The target is a YafO family toxin from an Enterobacterales type II toxin-antitoxin system: MCIEFGDIPIPPYHIQLKHPSHSDTIGRDKPMDRPRSARYEELHHIHFWQEGCVWEDDDGYQVQWNSTSDAFIIYSYFIDKDGDHHFYIIDILLDNAHNIIENNEQILKWVTIAKEFRLKNI

The starting design is an 86-residue minibinder: GRPSLPPFRAVDVSSPEVKSAIAMFHEYIMGVDLTREEAAEIMRELRAAGPRTREELFAVIARALLRIERRHRAAGRPRRAWARRR

Backbone model:
Amino acid sequence: MCIEFGDIPIPPYHIQLKHPSHSDTIGRDKPMDRPRSARYEELHHIHFWQEGCVWEDDDGYQVQWNSTSDAFIIYSYFIDKDGDHHFYIIDILLDNAHNIIENNEQILKWVTIAKEFRLKNI
Amino acid sequence: GRPSLPPFRAVDVSSPEVKSAIAMFHEYIMGVDLTREEAAEIMRELRAAGPRTREELFAVIARALLRIERRHRAAGRPRRAWARRR
């Protein structure tokens, strides 16, 4: 599915430091910078709500960057030939996500999926 | 293969039902309020099913989302208005 928000970009780090996300179930959104092909395909991981998360501080305020879990959604972002923004869901990690994203072999599998989909749509 | 395939071996992502569920998933995750209770339900089903391929992953997600949608319809509560594709 293509989500059309006009030119709603992925929220940069400084926005996430001050504001909640657009959804109660979506937390920190972080680009994957290594290897370089992951950055080129604009792979990201989003922390996804899992039971036991406490994302609100003592005052009840939620900040997107502080909203962390060990369950990730892996997605890639690109703009297609018609100018539409795509957030393409590649994988969902149910647990141990921080260790899994350190595995370069796994990241390259995600890069391959992202690249194949992007090339079909540009 | 059209007759009763194992749910996690070869999910037909071209089927209209699976495509609709994947579209709903993107709406729920990226642009629509998915409640924390609904997110936990999806995660519990994924954990219980143990999908091993991307196709199996989306089949489980699709099934959970369709069940959530049926509950909303049965309760007479349409989904929240949000950005729509034309």
């Amino acid at each position: 599915m293509c989500i059309e928000f006009g030119d709603i970009p992925i929220p940069p780090y400084h926005i996430q430091l001050k504001h909640p996300s657009h959804s109660d179930t979506i937390g920190r959104d972080k680009p994957m910078d290594r290897p370089r092909s992951a950055r080129y395909e604009e792979l990201h991981h989003i922390h996804f709500w899992q039971e036991g998360c406490v994302w609100e501080d003592d005052d009840g305020y939620q900040v997107q960057w502080n909203s962390t879990s060990d369950a990730f959604i892996i997605y890639s972002y690109f703009i297609d030939k018609d100018g539409d923004h795509h957030f393409y869901i590649i994988d969902i990690l149910l647990d141990n996500a921080h260790n899994i994203i350190e595995n370069n072999e796994q990241i390259l599998k995600w890069v391959t999926i992202a690249k194949e989909f992007r090339l079909k749509n540009i | 293969g059209r007759p009763s395939l194992p749910p996690f071996r070869a999910v037909d992502v071209s089927s209209p039902e699976v495509k609709s569920a994947i579209a709903m998933f993107h709406e729920y995750i990226m642009g629509v309020d998915l409640t924390r209770e609904e997110a936990a339900e999806i995660m519990r089903e994924l954990r219980a099913a143990g999908p091993r391929t991307r196709e199996e992953l989306f089949a489980v997600i699709a099934r959970a989302l369709l069940r959530i949608e049926r509950r909303h319809r049965a309760a007479g509560r349409p989904r929240r208005a949000w950005a729509r594709r034309r």

The site centers on a largely hydrophobic target strand that includes F87, I89 and I92, with F48, L94 and the acidic E51, E56 and D91 nearby. Three binder helices cover it. All structures here are computed, and each reported effect rests on a model's assessment of the interface, with nothing measured.

## Variant 1

Binder F25 rests against target I89 and I92, and binder L57 against target D91 and I92. What does F25L+L57V do?

Result: The variant underperforms by a wide margin in silico. The binder shifts, L25 keeps only target I89, and V57 just grazes target I92. Reduced packing may be responsible, but neither change is isolated.

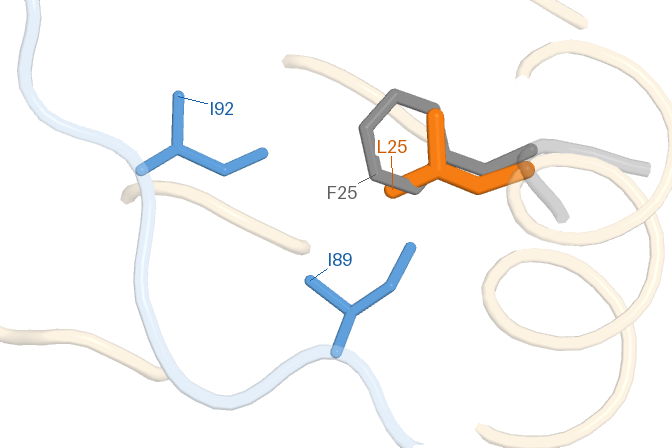
F25L beside target I89 and I92, with the old side chain gray, the new one orange and target residues blue. The close-ups each come from a single predicted structure, whose polar contacts are dashed; a bond that most other predictions lack is treated as absent in the text.

## Variant 2

Binder H26 hydrogen-bonds to the backbone of target I89, while binder A40 touches target E51. How does H26F+A40Y fare?

Result: Binding is predicted to be much weaker. The binder sits differently, with F26 disengaged and Y40 skimming target W49. Phenylalanine cannot supply histidine's hydrogen bond, which may contribute.

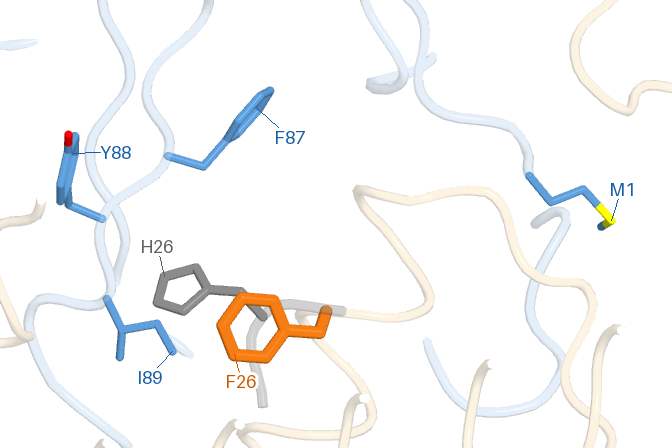
H26F with target F87, Y88 and I89.

## Variant 3

Near H26 and its hydrogen bond, binder I29 brushes target H22 and I73. What follows from H26V+I29H?

Result: The pair is computed to be strongly unfavorable. No reliable binding arrangement emerges, so contacts cannot explain the loss.

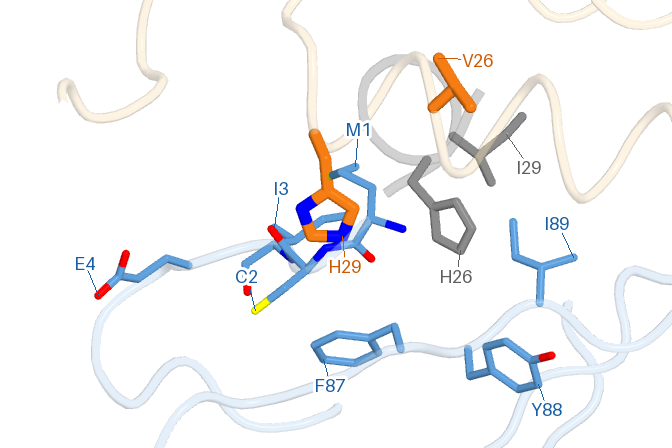
H26V+I29H laid onto the earlier pose, near target I3, F87 and I89.

## Variant 4

Binder D33 grazes target H22 and S23, binder A39 meets target T25, F48 and W49, and binder M43 covers target F48, I92 and L94. What about D33Y+A39F+M43R?

Result: The modelled interaction gets weaker. R43 forms salt bridges with target E51 and D95, but F39 retains only target F48, and binder H26 loses its hydrogen bond. The larger side chains may displace the binder.

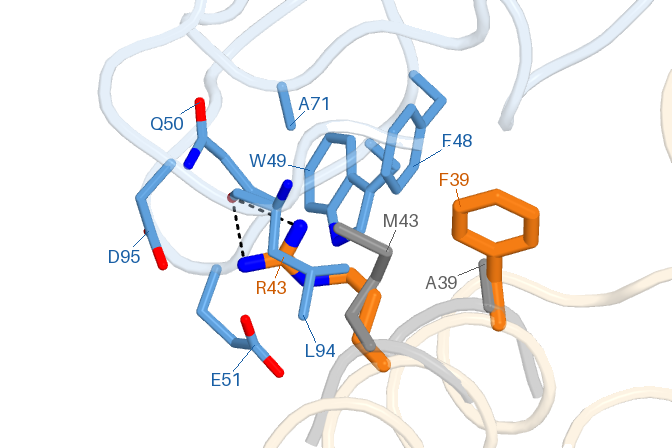
A39F+M43R among target F48, W49, E51 and D95.

## Variant 5

Binder H26 holds target I89, and binder M30 contacts target I3 and F87. How does H26L+M30W compare with the running best?

Result: It is predicted to bind far more weakly. The binder reorients, and neither new residue keeps a stable contact. Every variant replacing H26 has suffered, suggesting that it matters, though it never changes alone.

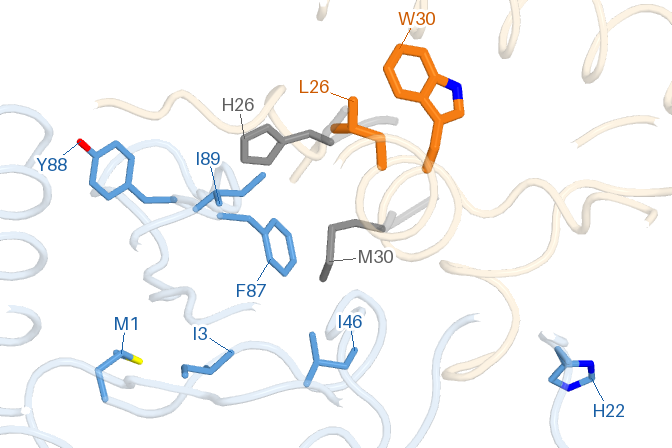
H26L+M30W with target I3, F87 and I89.

## Variant 6

Binder A23 has no lasting contact, whereas L46 lies against target I92 and L94. What happens with A23R+L46Y?

Result: The changes are predicted to weaken binding. R23 stays unengaged, Y46 keeps only target L94, and binder H26 loses its hydrogen bond. Perhaps the ring fits poorly among its present neighbors.

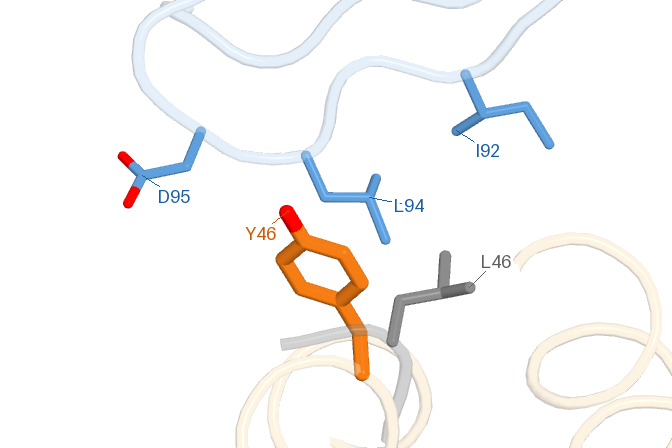
L46Y beside target I92, L94 and D95.

## Variant 7

In the second helix, binder A39 nestles against target T25, F48 and W49. What does adding a hydroxyl through A39S do?

Result: This single change is computed to be highly unfavorable, and the binder cannot be placed with confidence. Burying a polar group against aromatic rings is a plausible cost. The starting design remains the running best.

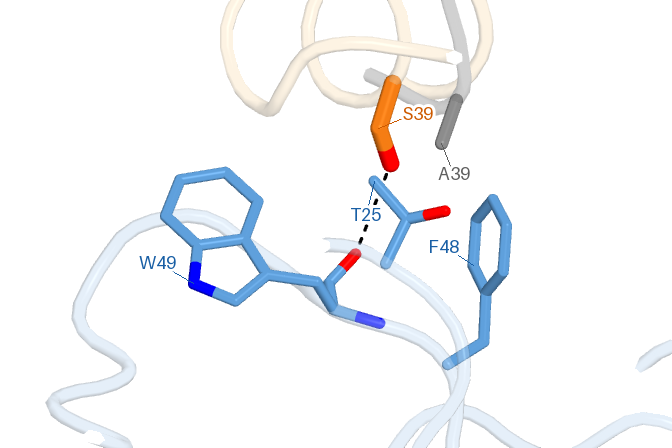
A39S with target T25, F48 and W49.

## Variant 8

Binder V32 is a loop residue without a steady partner, and third-helix L57 touches target D91 and I92. How does V32G+L57R fare?

Result: It outperforms the start in silico and becomes the running best. R57 forms a salt bridge with target D91 and hydrogen-bonds to the backbone of target I92, while G32 brushes target H22 and S23. Charge pairing probably helps, although glycine's flexibility could contribute.

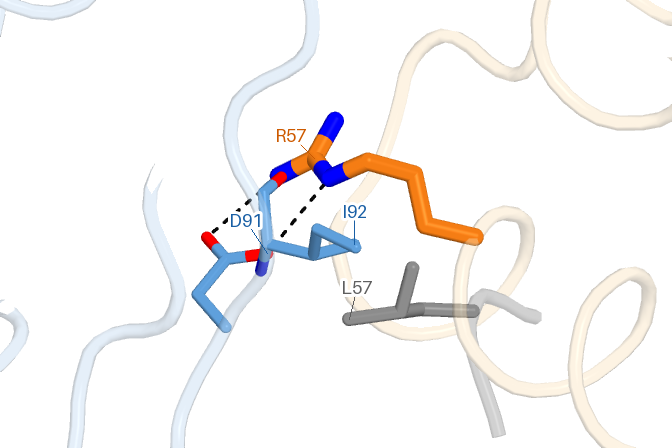
L57R beside target D91 and I92.

## Variant 9

Binder P3 and P7, in the opening loop, and I22, in the first helix, all lack stable contacts. What comes of P3R+P7Y+I22M?

Result: Predicted binding is about the same, and the changes are dropped. None of the new side chains engages the target steadily.

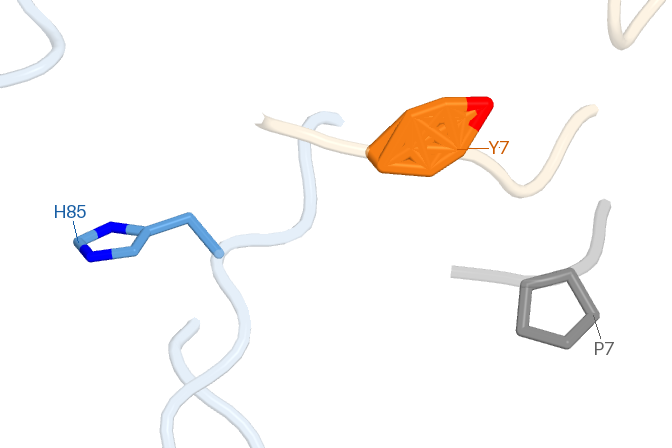
P7Y near target H85, with the old binder laid onto the new pose.

## Variant 10

Binder M30 touches target F87, and its backbone hydrogen-bonds to target H22. What if it changes alongside the two unengaged prolines, in P3R+P7Y+M30L?

Result: The variant ties in silico, so the running best stands. L30 only skims target H22, while binder R9 gains a salt bridge with target D80. Gains and losses may cancel.

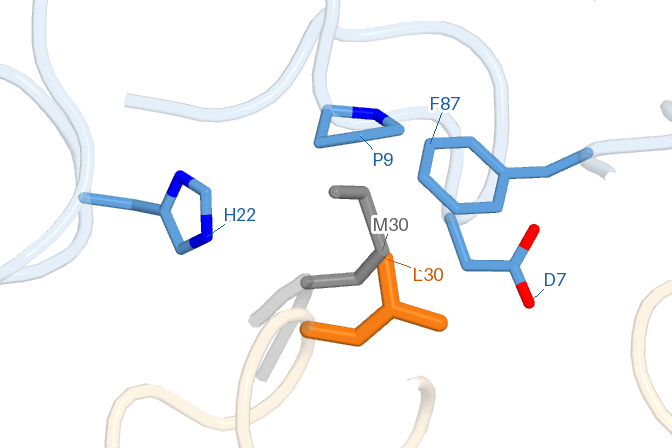
M30L with target H22 and F87.

## Variant 11

Binder M43 contacts target F48 and L94, binder L46 meets target I92 and L94, and binder P3 is free. What does P3R+M43S+L46Y do?

Result: The variant is predicted to bind more tightly, and all three changes carry forward. Y46 lies along target L93, L94 and D95 and hydrogen-bonds to the L94 backbone, while binder R3 and S43 make only glancing contact. Given variant 6, tyrosine may need the smaller neighbor at 43 or the setting created by V32G+L57R.

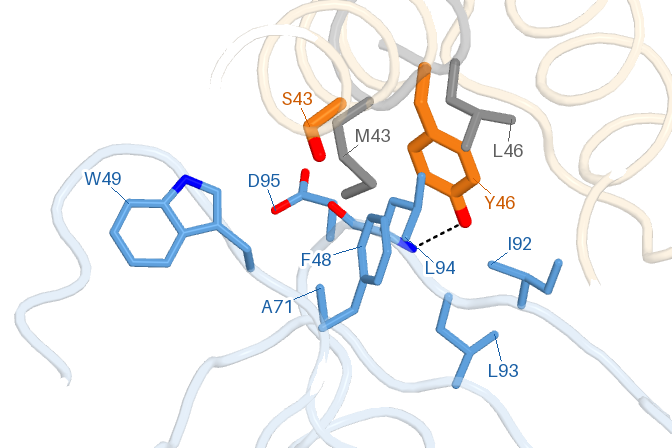
M43S+L46Y with target W49, L93, L94 and D95.

## Variant 12

Binder R9 now contacts target H86 and Y88, binder R57 pairs with target D91, and binder W82 touches target H22. How does R9I+R57M+W82T compare?

Result: It underperforms in silico. M57 and T82 lose hold of the target, and I9 hardly reaches it. The missing salt bridge is a likely factor, though the losses cannot be separated.

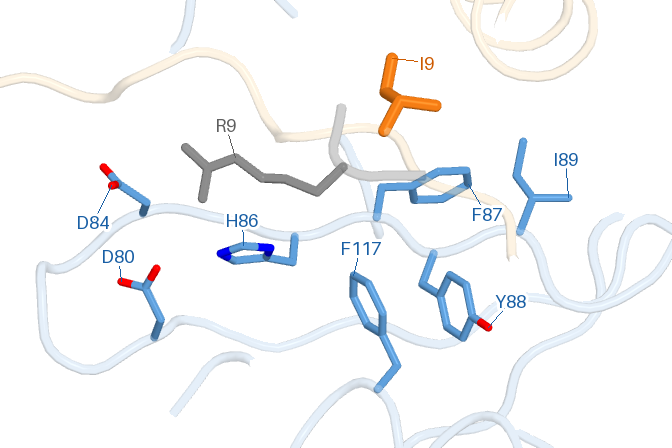
R9I near target H86, F87, Y88 and I89.

## Variant 13

In the running best, binder M30 only brushes target H22. What does M30L do alone?

Result: The modelled interaction is essentially unchanged, and methionine stays. L30 reaches target F5, I73 and I89, but binder W82 leaves target H22. Either hydrophobic side chain seems acceptable.

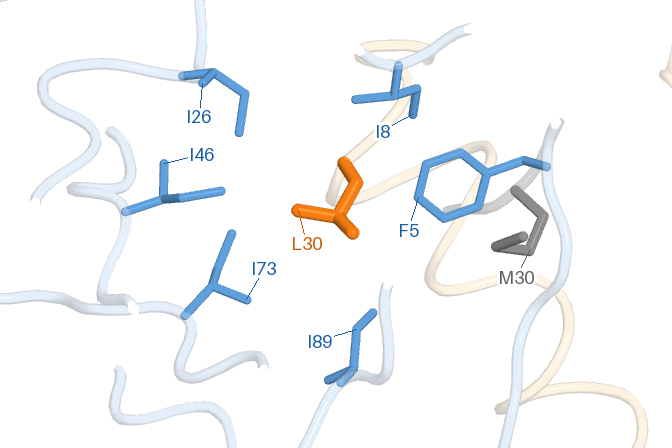
M30L among target F5, I73 and I89, with the old binder laid onto the new pose.

## Variant 14

Binder R2 grazes target F5, and binder Y46 spans target L93 to D95. What follows from R2K+Y46L?

Result: Weaker binding is predicted. L46 keeps only target L94, without the hydrogen bond, and binder R47 and R57 each lose some packing. This supports a role for tyrosine here, although R2K is also present.

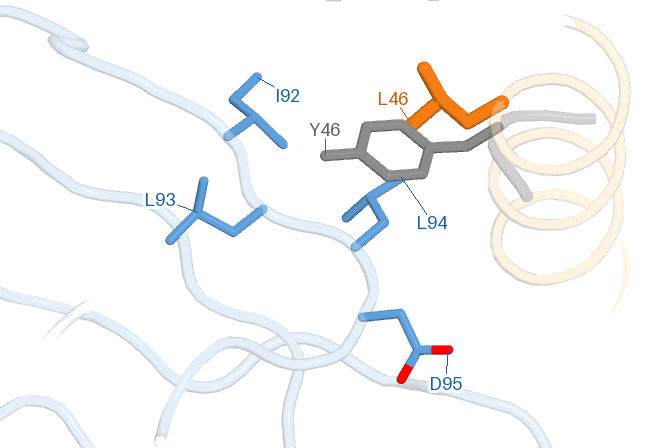
Y46L beside target L93, L94 and D95.

## Variant 15

Binder F25 now presses against target F48, I73 and I92. What happens when F25A removes its ring?

Result: The change is predicted to strengthen binding, giving a new running best. A25 makes little contact, but binder I22 gains target Y88, and binder M30 gains target I73 and F87. The first helix may settle better without the ring. Variant 1 also shrank this residue, but to leucine, alongside L57V and in a different background.

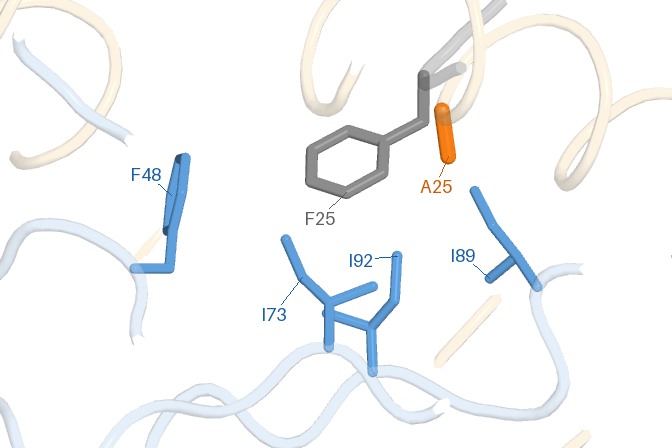
F25A with target F48, I73, I89 and I92.

## Variant 16

Binder R47 leans on target D95, while binder R84 has no regular partner. How does R47L+R84W fare?

Result: The pair is computed to be roughly neutral and is not kept. L47 still touches target D95, suggesting that charge is dispensable at 47, and W84 reaches target P9 without evident benefit.

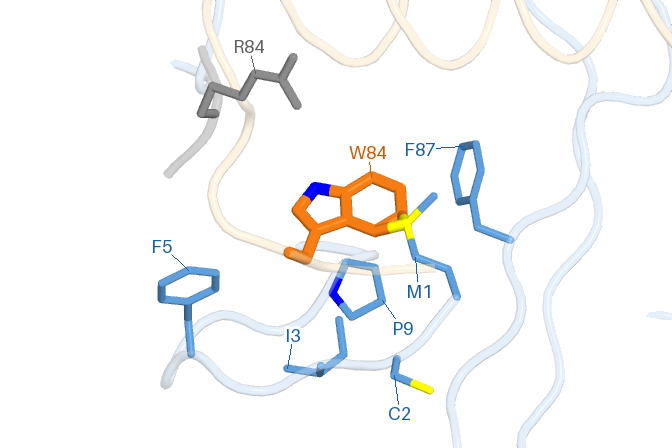
R84W near target F5 and P9, with the old binder laid onto the new pose.

## Variant 17

Binder R36 contacts target D24, W49 and Q62 and forms a salt bridge with target E56; binder A83 is unengaged. What does R36Q+A83I do?

Result: Predicted binding holds level, leaving the running best in place. Q36 still touches target W49 and hydrogen-bonds to the target D24 backbone, which may be enough. I83 merely grazes target H22.

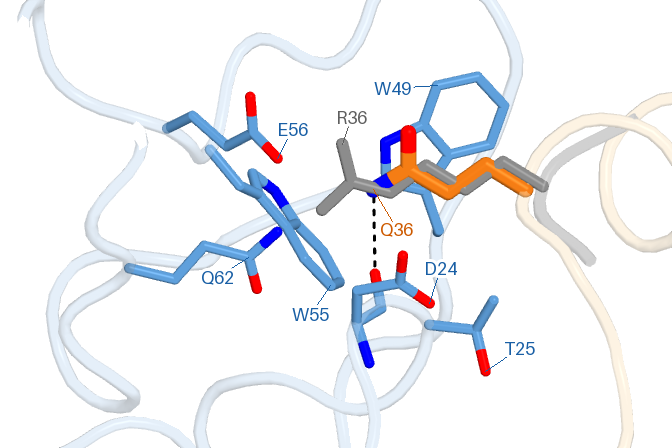
R36Q with target D24, W49, E56 and Q62.

## What the target wants

The overall best is variant 15, which carries P3R+F25A+V32G+M43S+L46Y+L57R: GRRSLPPFRAVDVSSPEVKSAIAMAHEYIMGGDLTREEAAEISREYRAAGPRTREERFAVIARALLRIERRHRAAGRPRRAWARRR

It has a confidently modelled interface and is predicted to bind far more tightly than the start.

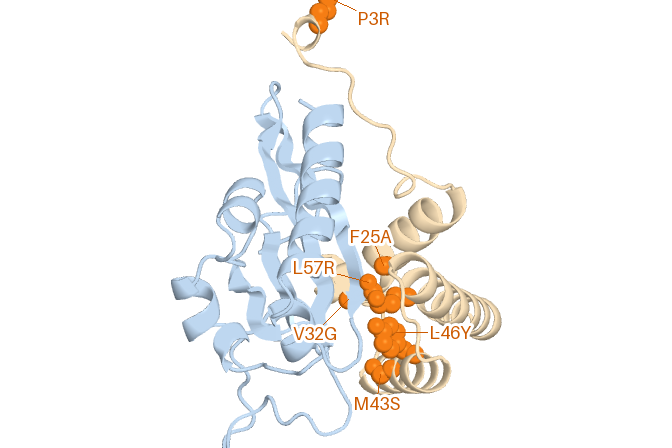
The final complex, with the target pale blue, the binder pale orange and side chains that differ from the start as orange spheres.

The predictions favor hydrophobic cover over the target's strands: binder I29 and M30 around target I73, and binder F58 and I61 around target I92. Polar anchors accompany it. Arginine at binder 57 pairs with target D91, and tyrosine at binder 46, with serine at 43, bonds to the target L94 backbone, though each arrived with other changes. Alanine is favored at binder 39 and, in the final setting, over phenylalanine at 25. Binder positions 30, 36 and 47 appear more tolerant, accepting leucine, glutamine and leucine respectively.

The predictions argue against serine at binder 39 and, less directly, against bulk there, nonpolar replacements for binder H26, and loss of the charge at binder 57. Added contacts alone are a poor guide: the favored side chains appear to be those that also let their neighbors sit well on the target.